# Substitutions in a minibinder against a FAS1 domain-containing protein

The target is a FAS1 domain-containing protein.

Target sequence: MADIVDTAVNAGSFSTLVAAVKAAGLVDTLKGTGPFTVFAPTDEAFAKLPKGTVDALLQDIPKLKKILTYHVVSGKVMAADVVKLKSAKTVEGEDVKIDASNGVKINNATVTTPDVAADNGVIHIIDTVLIPA

Starting binder: SNYERRLEREAERDAEEAFRAWMKYDRSGDPRDEAELARLIRRYLRKDAELFMKGLRKVLKRHRVKGILRMVKFVVKVDYHQ

The predicted pose of the binder on its target:
């Protein structure tokens, strides 16, 4: 079983996320002991952002790091536990809001595939990029 | 340290070379240019991946490159498989 980064690479739908993580210098962090819970936006999720947004973030590493770490929660929070929460504190420091009343939403994002296992945590695949306030 | 600054300058020169090879491939679409670029990226990632990426970010910022995502995706692709 692979770590979170290798799991995202092997899945093949997270090329933008992996590029962003590598550019931000966060690969070694996410290969760390963890455990981590990662809300992973697909390439399609990134495509919903205004044109040029990701390129701009790649030139603003502090902001890119904030956005990426907003997708990470410390600990291994499986979907069964996510649905019991109204919010979760991210590594960035701000909370995400959780609405499990009809499927699972993290802020505006829908979890499309929960509980993707990794050696150092769990990935929940989301359809929208999470942007902190 | 003096030795760390030397390594950083070397990595920046390596990144500049990779960037120029990227621009050549981006213009040509030629498989031979792609293969040369991939060889350079593999060499520099193997040497010191974190330092190479630090140098590459500096080079891309200095040249005010549009479409940075495409190049970084290529680097990840090479790092993972090739």
């Amino acid at each position: 079983m692979a770590d979170i980064v290798d799991t995202a690479v092997n899945a093949g739908s997270f090329s933008t996320l992996v590029a962003a993580v590598k550019a931000a210098g966060l690969v070694d962090t996410l290969k760390g002991t963890g455990p981590f819970t990662v809300f992973a936006p697909t390439d399609e999720a990134f495509a919903k952002l205004p044109k040029g947004t990701v390129d701009a973030l790649l030139q603003d590493i502090p902001k890119l790091k904030k956005i990426l770490t907003y997708h990470v929660v410390s600990g291994k929070v499986m979907a069964a536990d996510v649905v019991k929460l109204k919010s979760a504190k991210t590594v960035e420091g701000e909370d995400v809001k959780i609405d499990a009343s009809n499927g699972v939403k993290i802020n505006n994002a829908t979890v499309t595939t929960p509980d993707v296992a990794a050696d150092n945590g769990v990935i929940h695949i989301i359809d929208t990029v999470l942007i902190p306030a | 340290s003096n030795y760390e600054r030397r390594l950083e300058r070397e990595a920046e020169r390596d990144a500049e070379e990779a960037f120029r090879a990227w621009m050549k491939y981006d213009r040509s679409g030629d498989p031979r240019d792609e293969a040369e670029l991939a060889r350079l990226i593999r060499r520099y990632l193997r040497k010191d991946a974190e330092l190479f990426m630090k140098g590459l970010r500096k080079v891309l910022k200095r040249h005010r490159v549009k479409g940075i995502l495409r190049m970084v995706k290529f680097v990840v692709k090479v790092d993972y498989h090739q």

The structures and binding outcomes here are all computer predictions, not measurements.

## Step 1: K66A and L69K

Q: The binder's loop residue Lys66 grazes target Asp55. Leu69, on helix 4, rests against target Thr16, Val54 and Leu58, and its backbone hydrogen-bonds to Asp55. Are K66A and L69K a help, a hindrance, or neither?

A: A major hindrance, by prediction. The variant has no reliable placement on the target. A charge among hydrophobic side chains is the likelier cause, though the two substitutions are not separated.

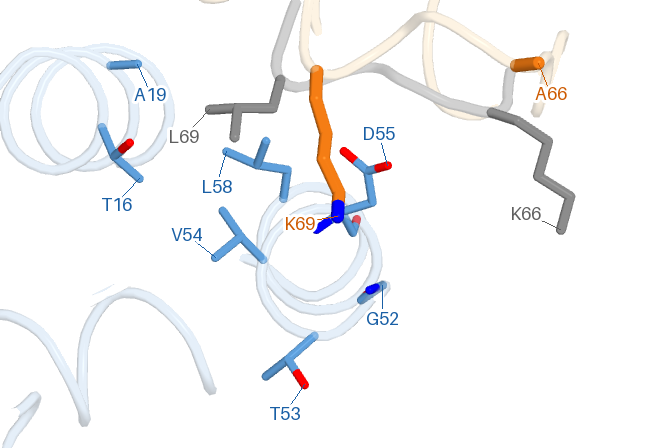
L69K and K66A, overlaid on the earlier pose near target Thr16, Val54, Asp55 and Leu58, with old side chains gray, new ones orange and target residues blue. The close-ups each come from a single predicted structure, whose polar contacts are dashed; the discussion ignores those that don't recur across predictions.

## Step 2: V72Y and D79W

Q: On binder helix 4, Val72 touches target Ala19 and Asp79 forms a salt bridge with target Lys22. Is binding gained or reduced with V72Y and D79W?

A: Predicted binding is reduced, and the binder's position becomes uncertain. Tyrosine may be too large for the space over Ala19, and tryptophan cannot form the salt bridge.

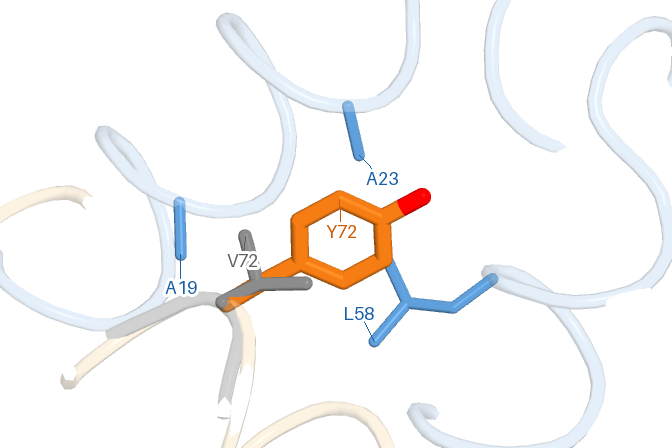
V72Y beside target Ala19, Ala23 and Leu58.

## Step 3: L69E and K73D

Q: Binder Leu69 meets target Thr16, Val54 and Leu58. One turn along, Lys73 lies against target Ser15 and Thr16, hydrogen-bonding to the latter. Would L69E and K73D set this binder back?

A: Yes, modelled binding worsens sharply, with no dependable bound arrangement. A carboxylate is probably costly to bury at position 69, and aspartate may be too short to replace lysine's contacts.

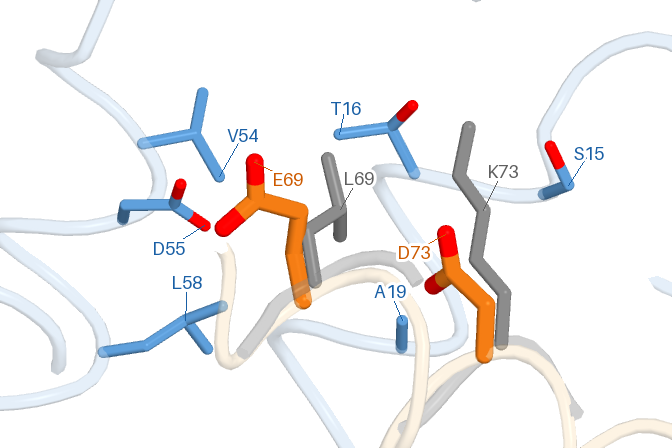
L69E and K73D, overlaid on the earlier pose near target Ser15, Thr16, Val54 and Leu58.

## Step 4: I68E and V76G

Q: Early in binder helix 4, Ile68 touches target Leu58 and Gln59, and its backbone bonds to target Asp55. Binder Val76 sits against target Val18 and Lys22. What do I68E and V76G do to the interaction?

A: They are predicted to loosen it greatly. No trustworthy pose emerges. Both remove hydrophobic surface and glycine tends to destabilize helices, so either could be responsible.

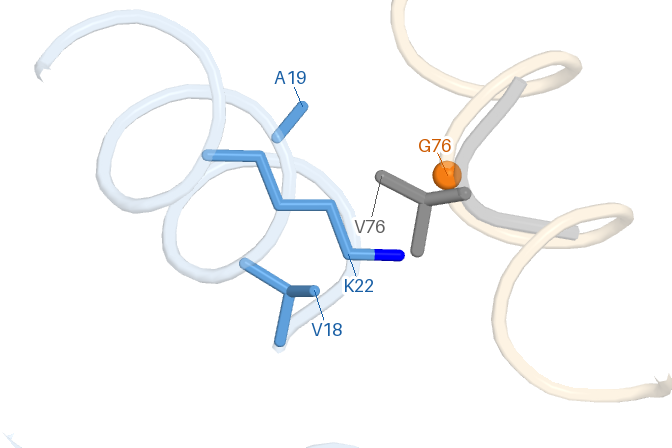
V76G opposite target Val18, Ala19 and Lys22.

## Step 5: R57L

Q: Arg57, on binder helix 3, hydrogen-bonds to the backbone of target Ala23 and leans on target Ile61. What is the verdict on R57L: help, hindrance, or neither?

A: A large help to predicted binding. Leu57 nestles against Ala23 and Ile61, while binder Lys61 now touches target Gln59 and bonds to its backbone. This nonpolar patch seems to suit a compact hydrophobic side chain better than a long charged one, even at the cost of arginine's hydrogen bond. R57L is carried forward.

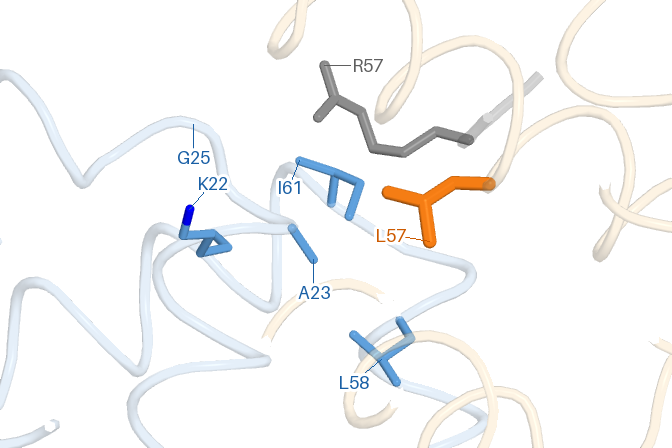
R57L among target Lys22, Ala23, Leu58 and Ile61.

## Step 6: I68P and D79E

Q: Binder Ile68 contacts target Leu58 and Gln59 and donates a backbone hydrogen bond to Asp55, while binder Asp79 pairs with target Lys22. Is binding gained or reduced with I68P and D79E?

A: Gained, in the prediction. Pro68 rests on Asp55 and Leu58, and Glu79 keeps the salt bridge. Position 68 loses its hydrogen bond, as do binder Lys61, Gly67 and Lys73 with target Gln59, Asp55 and Ser15, respectively, so the contacts do not explain the gain. Proline may steady the start of the helix, or glutamate may reach Lys22 more comfortably. Both join the best design so far.

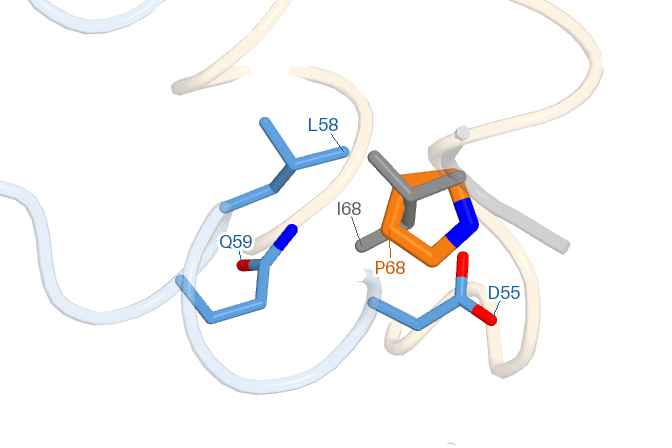
I68P next to target Asp55, Leu58 and Gln59.

## Step 7: K61N and V76E

Q: Binder Lys61, on helix 3, touches target Gln59, and binder Val76 meets target Ala19 and Lys22. Would K61N and V76E be a step backward?

A: Yes, computed binding is far worse. Asn61 hardly reaches Gln59, and binder Tyr80 loses contact with Lys22. Glu76 lies against target Val18 and Lys22 without forming a salt bridge, so its charge may be partly buried with little in return.

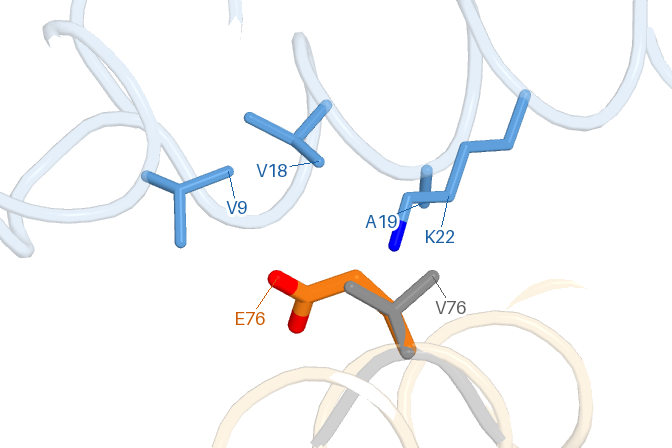
V76E near target Val9, Val18, Ala19 and Lys22.

## Step 8: L57F and P68V

Q: Binder Leu57 fits against target Ala23 and Ile61, and binder Pro68 against target Asp55 and Leu58. What do L57F and P68V do to the interaction?

A: They loosen the modelled interaction considerably. Phe57 keeps Ala23 but loses Ile61, while Val68 touches Leu58 and restores the backbone bond to Asp55. Target Lys22 gains contact with binder Met53 and loses it with Tyr80. The aromatic ring may fit less well than leucine, or proline's rigidity may be missed.

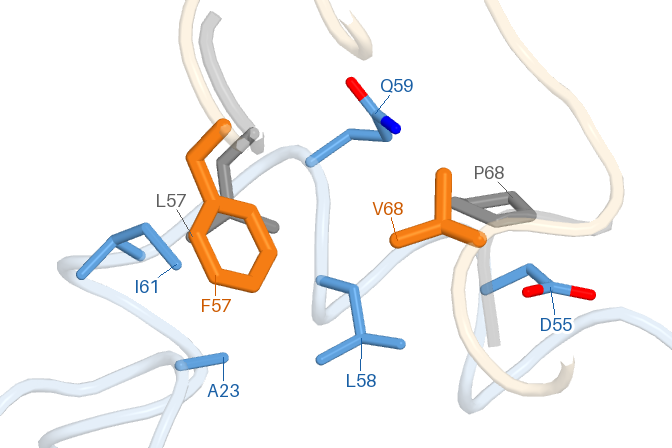
P68V and L57F with target Ala23, Asp55, Leu58 and Ile61.

## Step 9: L60T and Y80R

Q: Leu60, on binder helix 3, only brushes target Gln59. Tyr80, late in helix 4, lies against target Val9 and Lys22 and hydrogen-bonds to that lysine. Do L60T and Y80R help, hinder, or do neither?

A: They greatly hinder predicted binding. The binder shifts, and neither new residue holds a lasting contact. Arginine may be repelled by Lys22 and cover Val9 poorly, while threonine may weaken helix 3.

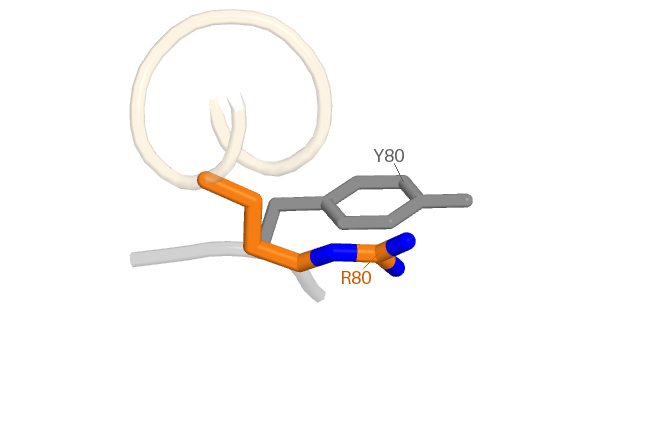
Y80R, with the earlier binder overlaid on the new pose and no target residue near enough to show.

## Step 10: K61T and P68W

Q: Binder Lys61 contacts target Gln59, and binder Pro68 sits on target Asp55 and Leu58. Is binding gained or reduced with K61T and P68W?

A: Much reduced, as computed. Trp68 touches Leu58 and Gln59 and makes a backbone bond to Asp55, but Thr61 scarcely meets Gln59. Binder Lys73 regains its bond to target Ser15, while binder Val76 and Tyr80 part from target Ala19 and Lys22, respectively. The bulky ring may disturb the seating of helix 4, though losing Lys61 could also matter.

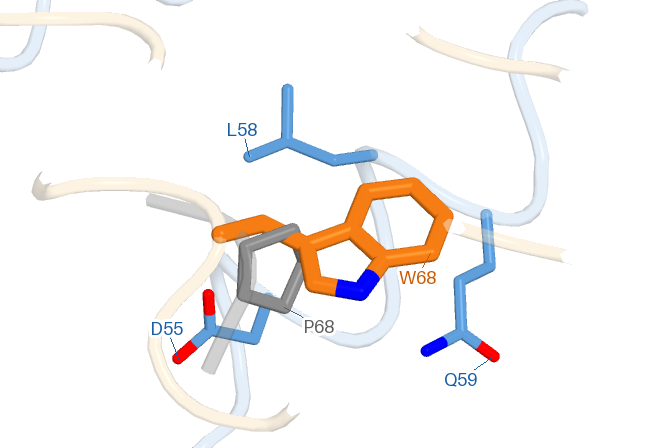
P68W beside target Asp55, Leu58 and Gln59.

## Step 11: V72I

Q: Binder Val72 faces target Ala19 from helix 4. Would V72I be a step backward?

A: No, the prediction is more like standing still. Ile72 keeps Ala19 and reaches target Leu58, and binder Met53 picks up target Lys22. There seems to be room for one more carbon but little reward for it. The best design so far keeps valine.

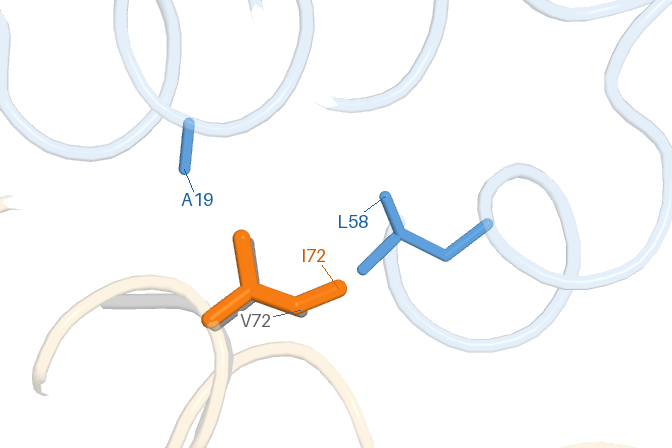
V72I with target Ala19 and Leu58.

## Step 12: K66R

Q: Lys66, in the binder loop before helix 4, makes only glancing contact with target Asp55. What does K66R do to the interaction?

A: Nothing notable; the predicted interaction holds. Arg66 has no persistent partner on the target, and exchanging one positive side chain for another at the rim probably changes little. Lys66 stays.

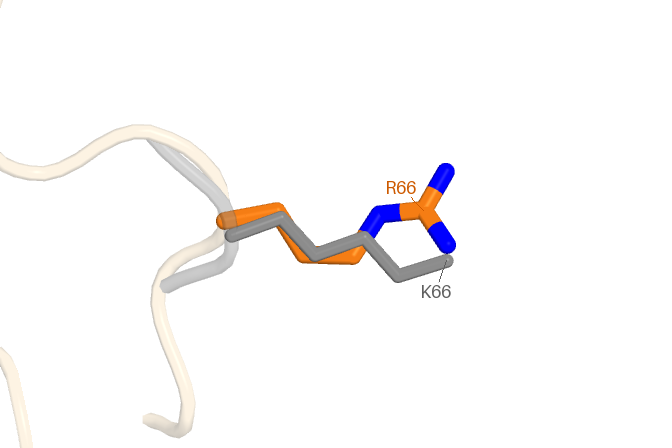
K66R, with no target residue close enough to draw.

## Step 13: M53S and P68R

Q: Met53, on binder helix 3, touches target Ala23, and binder Pro68 touches target Asp55 and Leu58. Are M53S and P68R a help, a hindrance, or neither?

A: A severe hindrance to modelled binding. Ser53 hydrogen-bonds to target Lys22. Arg68 lies along target Leu58 and Gln59, bonding to Gln59 and the Asp55 backbone. Binder Gly67 and Lys73 regain bonds to target Asp55 and Ser15, while binder Tyr80 leaves Lys22. The added hydrogen bonds apparently cannot repay the loss of methionine's nonpolar bulk, proline's rigidity, or both.

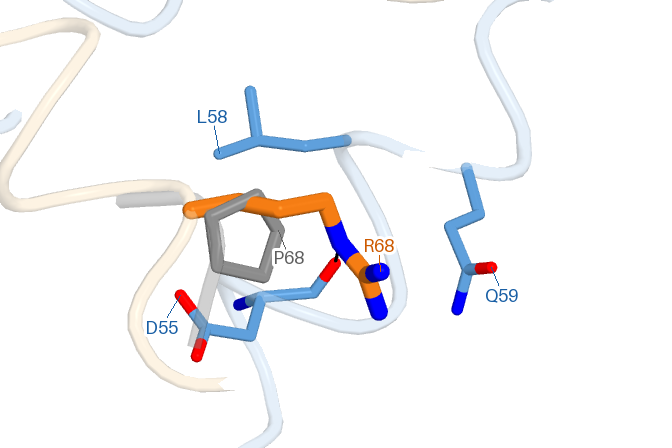
P68R near target Asp55, Leu58 and Gln59.

## Step 14: R5E

Q: Arg5, on binder helix 1, has no regular contact with the target. Is binding gained or reduced with R5E?

A: Neither; predicted binding is about the same. Glu5 also stays clear of the target, although binder Met53 gains contact with target Lys22. The charge reversal is probably too remote to matter, and it is not kept.

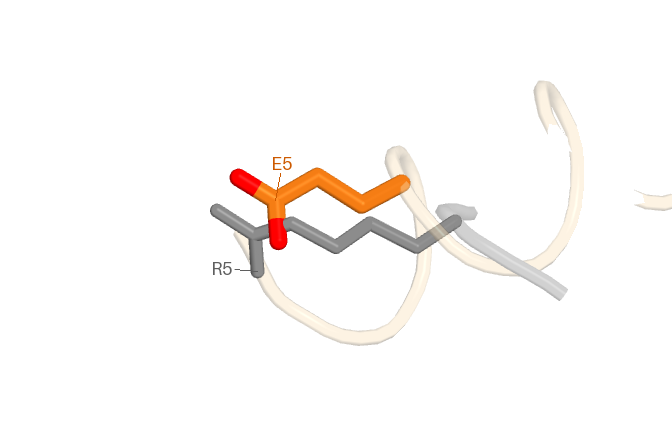
R5E, with no target residue near enough to appear.

## Step 15: K61S and L69R

Q: Binder Lys61 touches target Gln59. Binder Leu69 presses against target Val54 and Leu58, its backbone bonded to Asp55. Would K61S and L69R set the binder back?

A: Yes, expected binding falls steeply, and no convincing pose remains. All three charged replacements for Leu69 share this result, which suggests that the site needs a hydrophobic residue, although each comes with a second substitution.

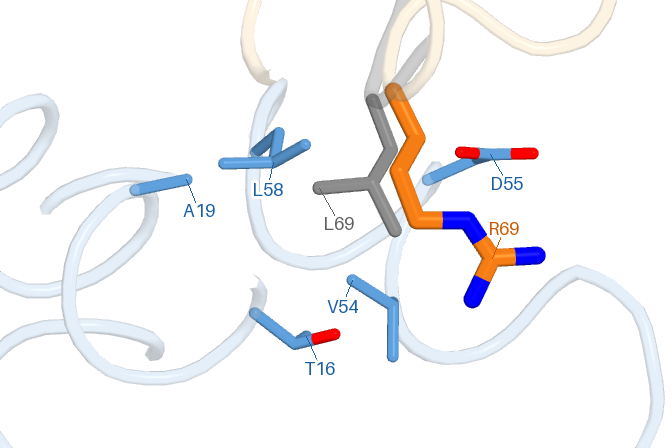
L69R among target Thr16, Val54, Asp55 and Leu58.

## Step 16: A49D and G67S

Q: Ala49, on binder helix 3, has no consistent target contact, and the binder's loop residue Gly67 just skims target Asp55. What do A49D and G67S do to the interaction?

A: They are predicted to tighten it. Asp49 forms a salt bridge with target Lys22, and Ser67 hydrogen-bonds to Asp55. Binder Met53 gains contact with Lys22 as Tyr80 loses it, and binder Val76 reaches target Val18. Either substitution could explain the gain, since each adds a polar partner without removing a large hydrophobic side chain. Both are kept.

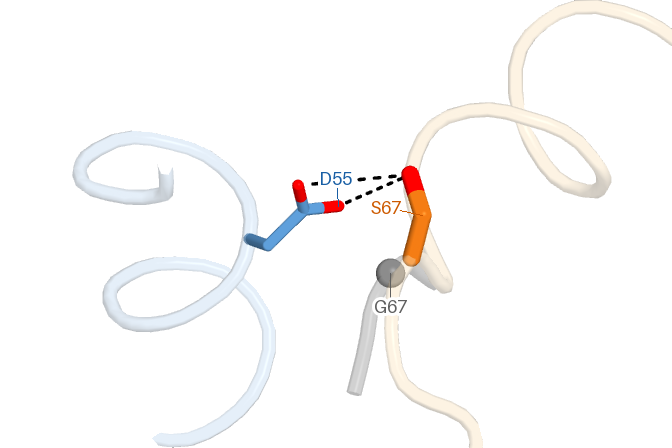
G67S beside target Asp55.

## The resulting design

The best design overall carries A49D, R57L, G67S, I68P and D79E. It is predicted to bind far better than the start, and its interface is modelled with confidence.

Final binder: SNYERRLEREAERDAEEAFRAWMKYDRSGDPRDEAELARLIRRYLRKDDELFMKGLLKVLKRHRVKSPLRMVKFVVKVEYHQ

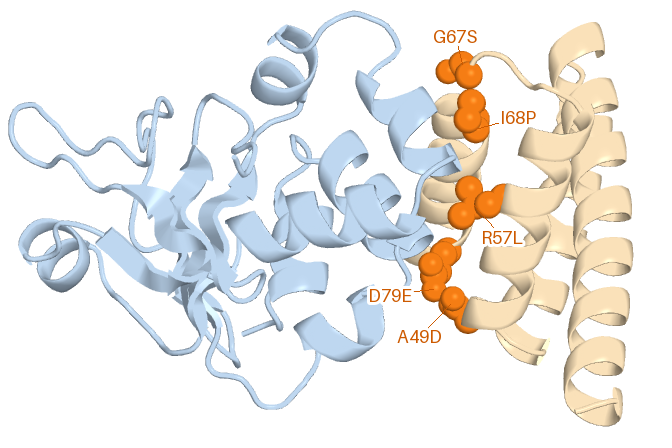
The whole final complex, with the target pale blue, the binder pale orange and the substituted side chains as orange spheres.

## What this target wants from a binder

The predictions favor a hydrophobic stripe along binder helix 4: Leu69 against target Thr16, Val54 and Leu58, valine or isoleucine at 72 over target Ala19, Val76 by target Val18 and Ala19, and Tyr80 on target Val9. From helix 3, Leu57 covers target Ala23 and Ile61, the only gain traced to a single substitution.

Around that core, they favor matched polar partners. Binder Asp49 and Glu79 pair with target Lys22, with binder Met53 alongside. Binder Ser67 bonds to target Asp55, Lys73 to target Ser15 and Thr16, and Lys61 rests on target Gln59. Proline suits binder position 68.

They disfavor charge at binder position 69, glycine or glutamate at 76, aromatic rings at 57, 68 or 72, and arginine at 68 or 80, though all these cautions come from paired substitutions. Extra hydrogen bonds alone do not ensure better predicted binding, and they seem most useful when the hydrophobic core is preserved.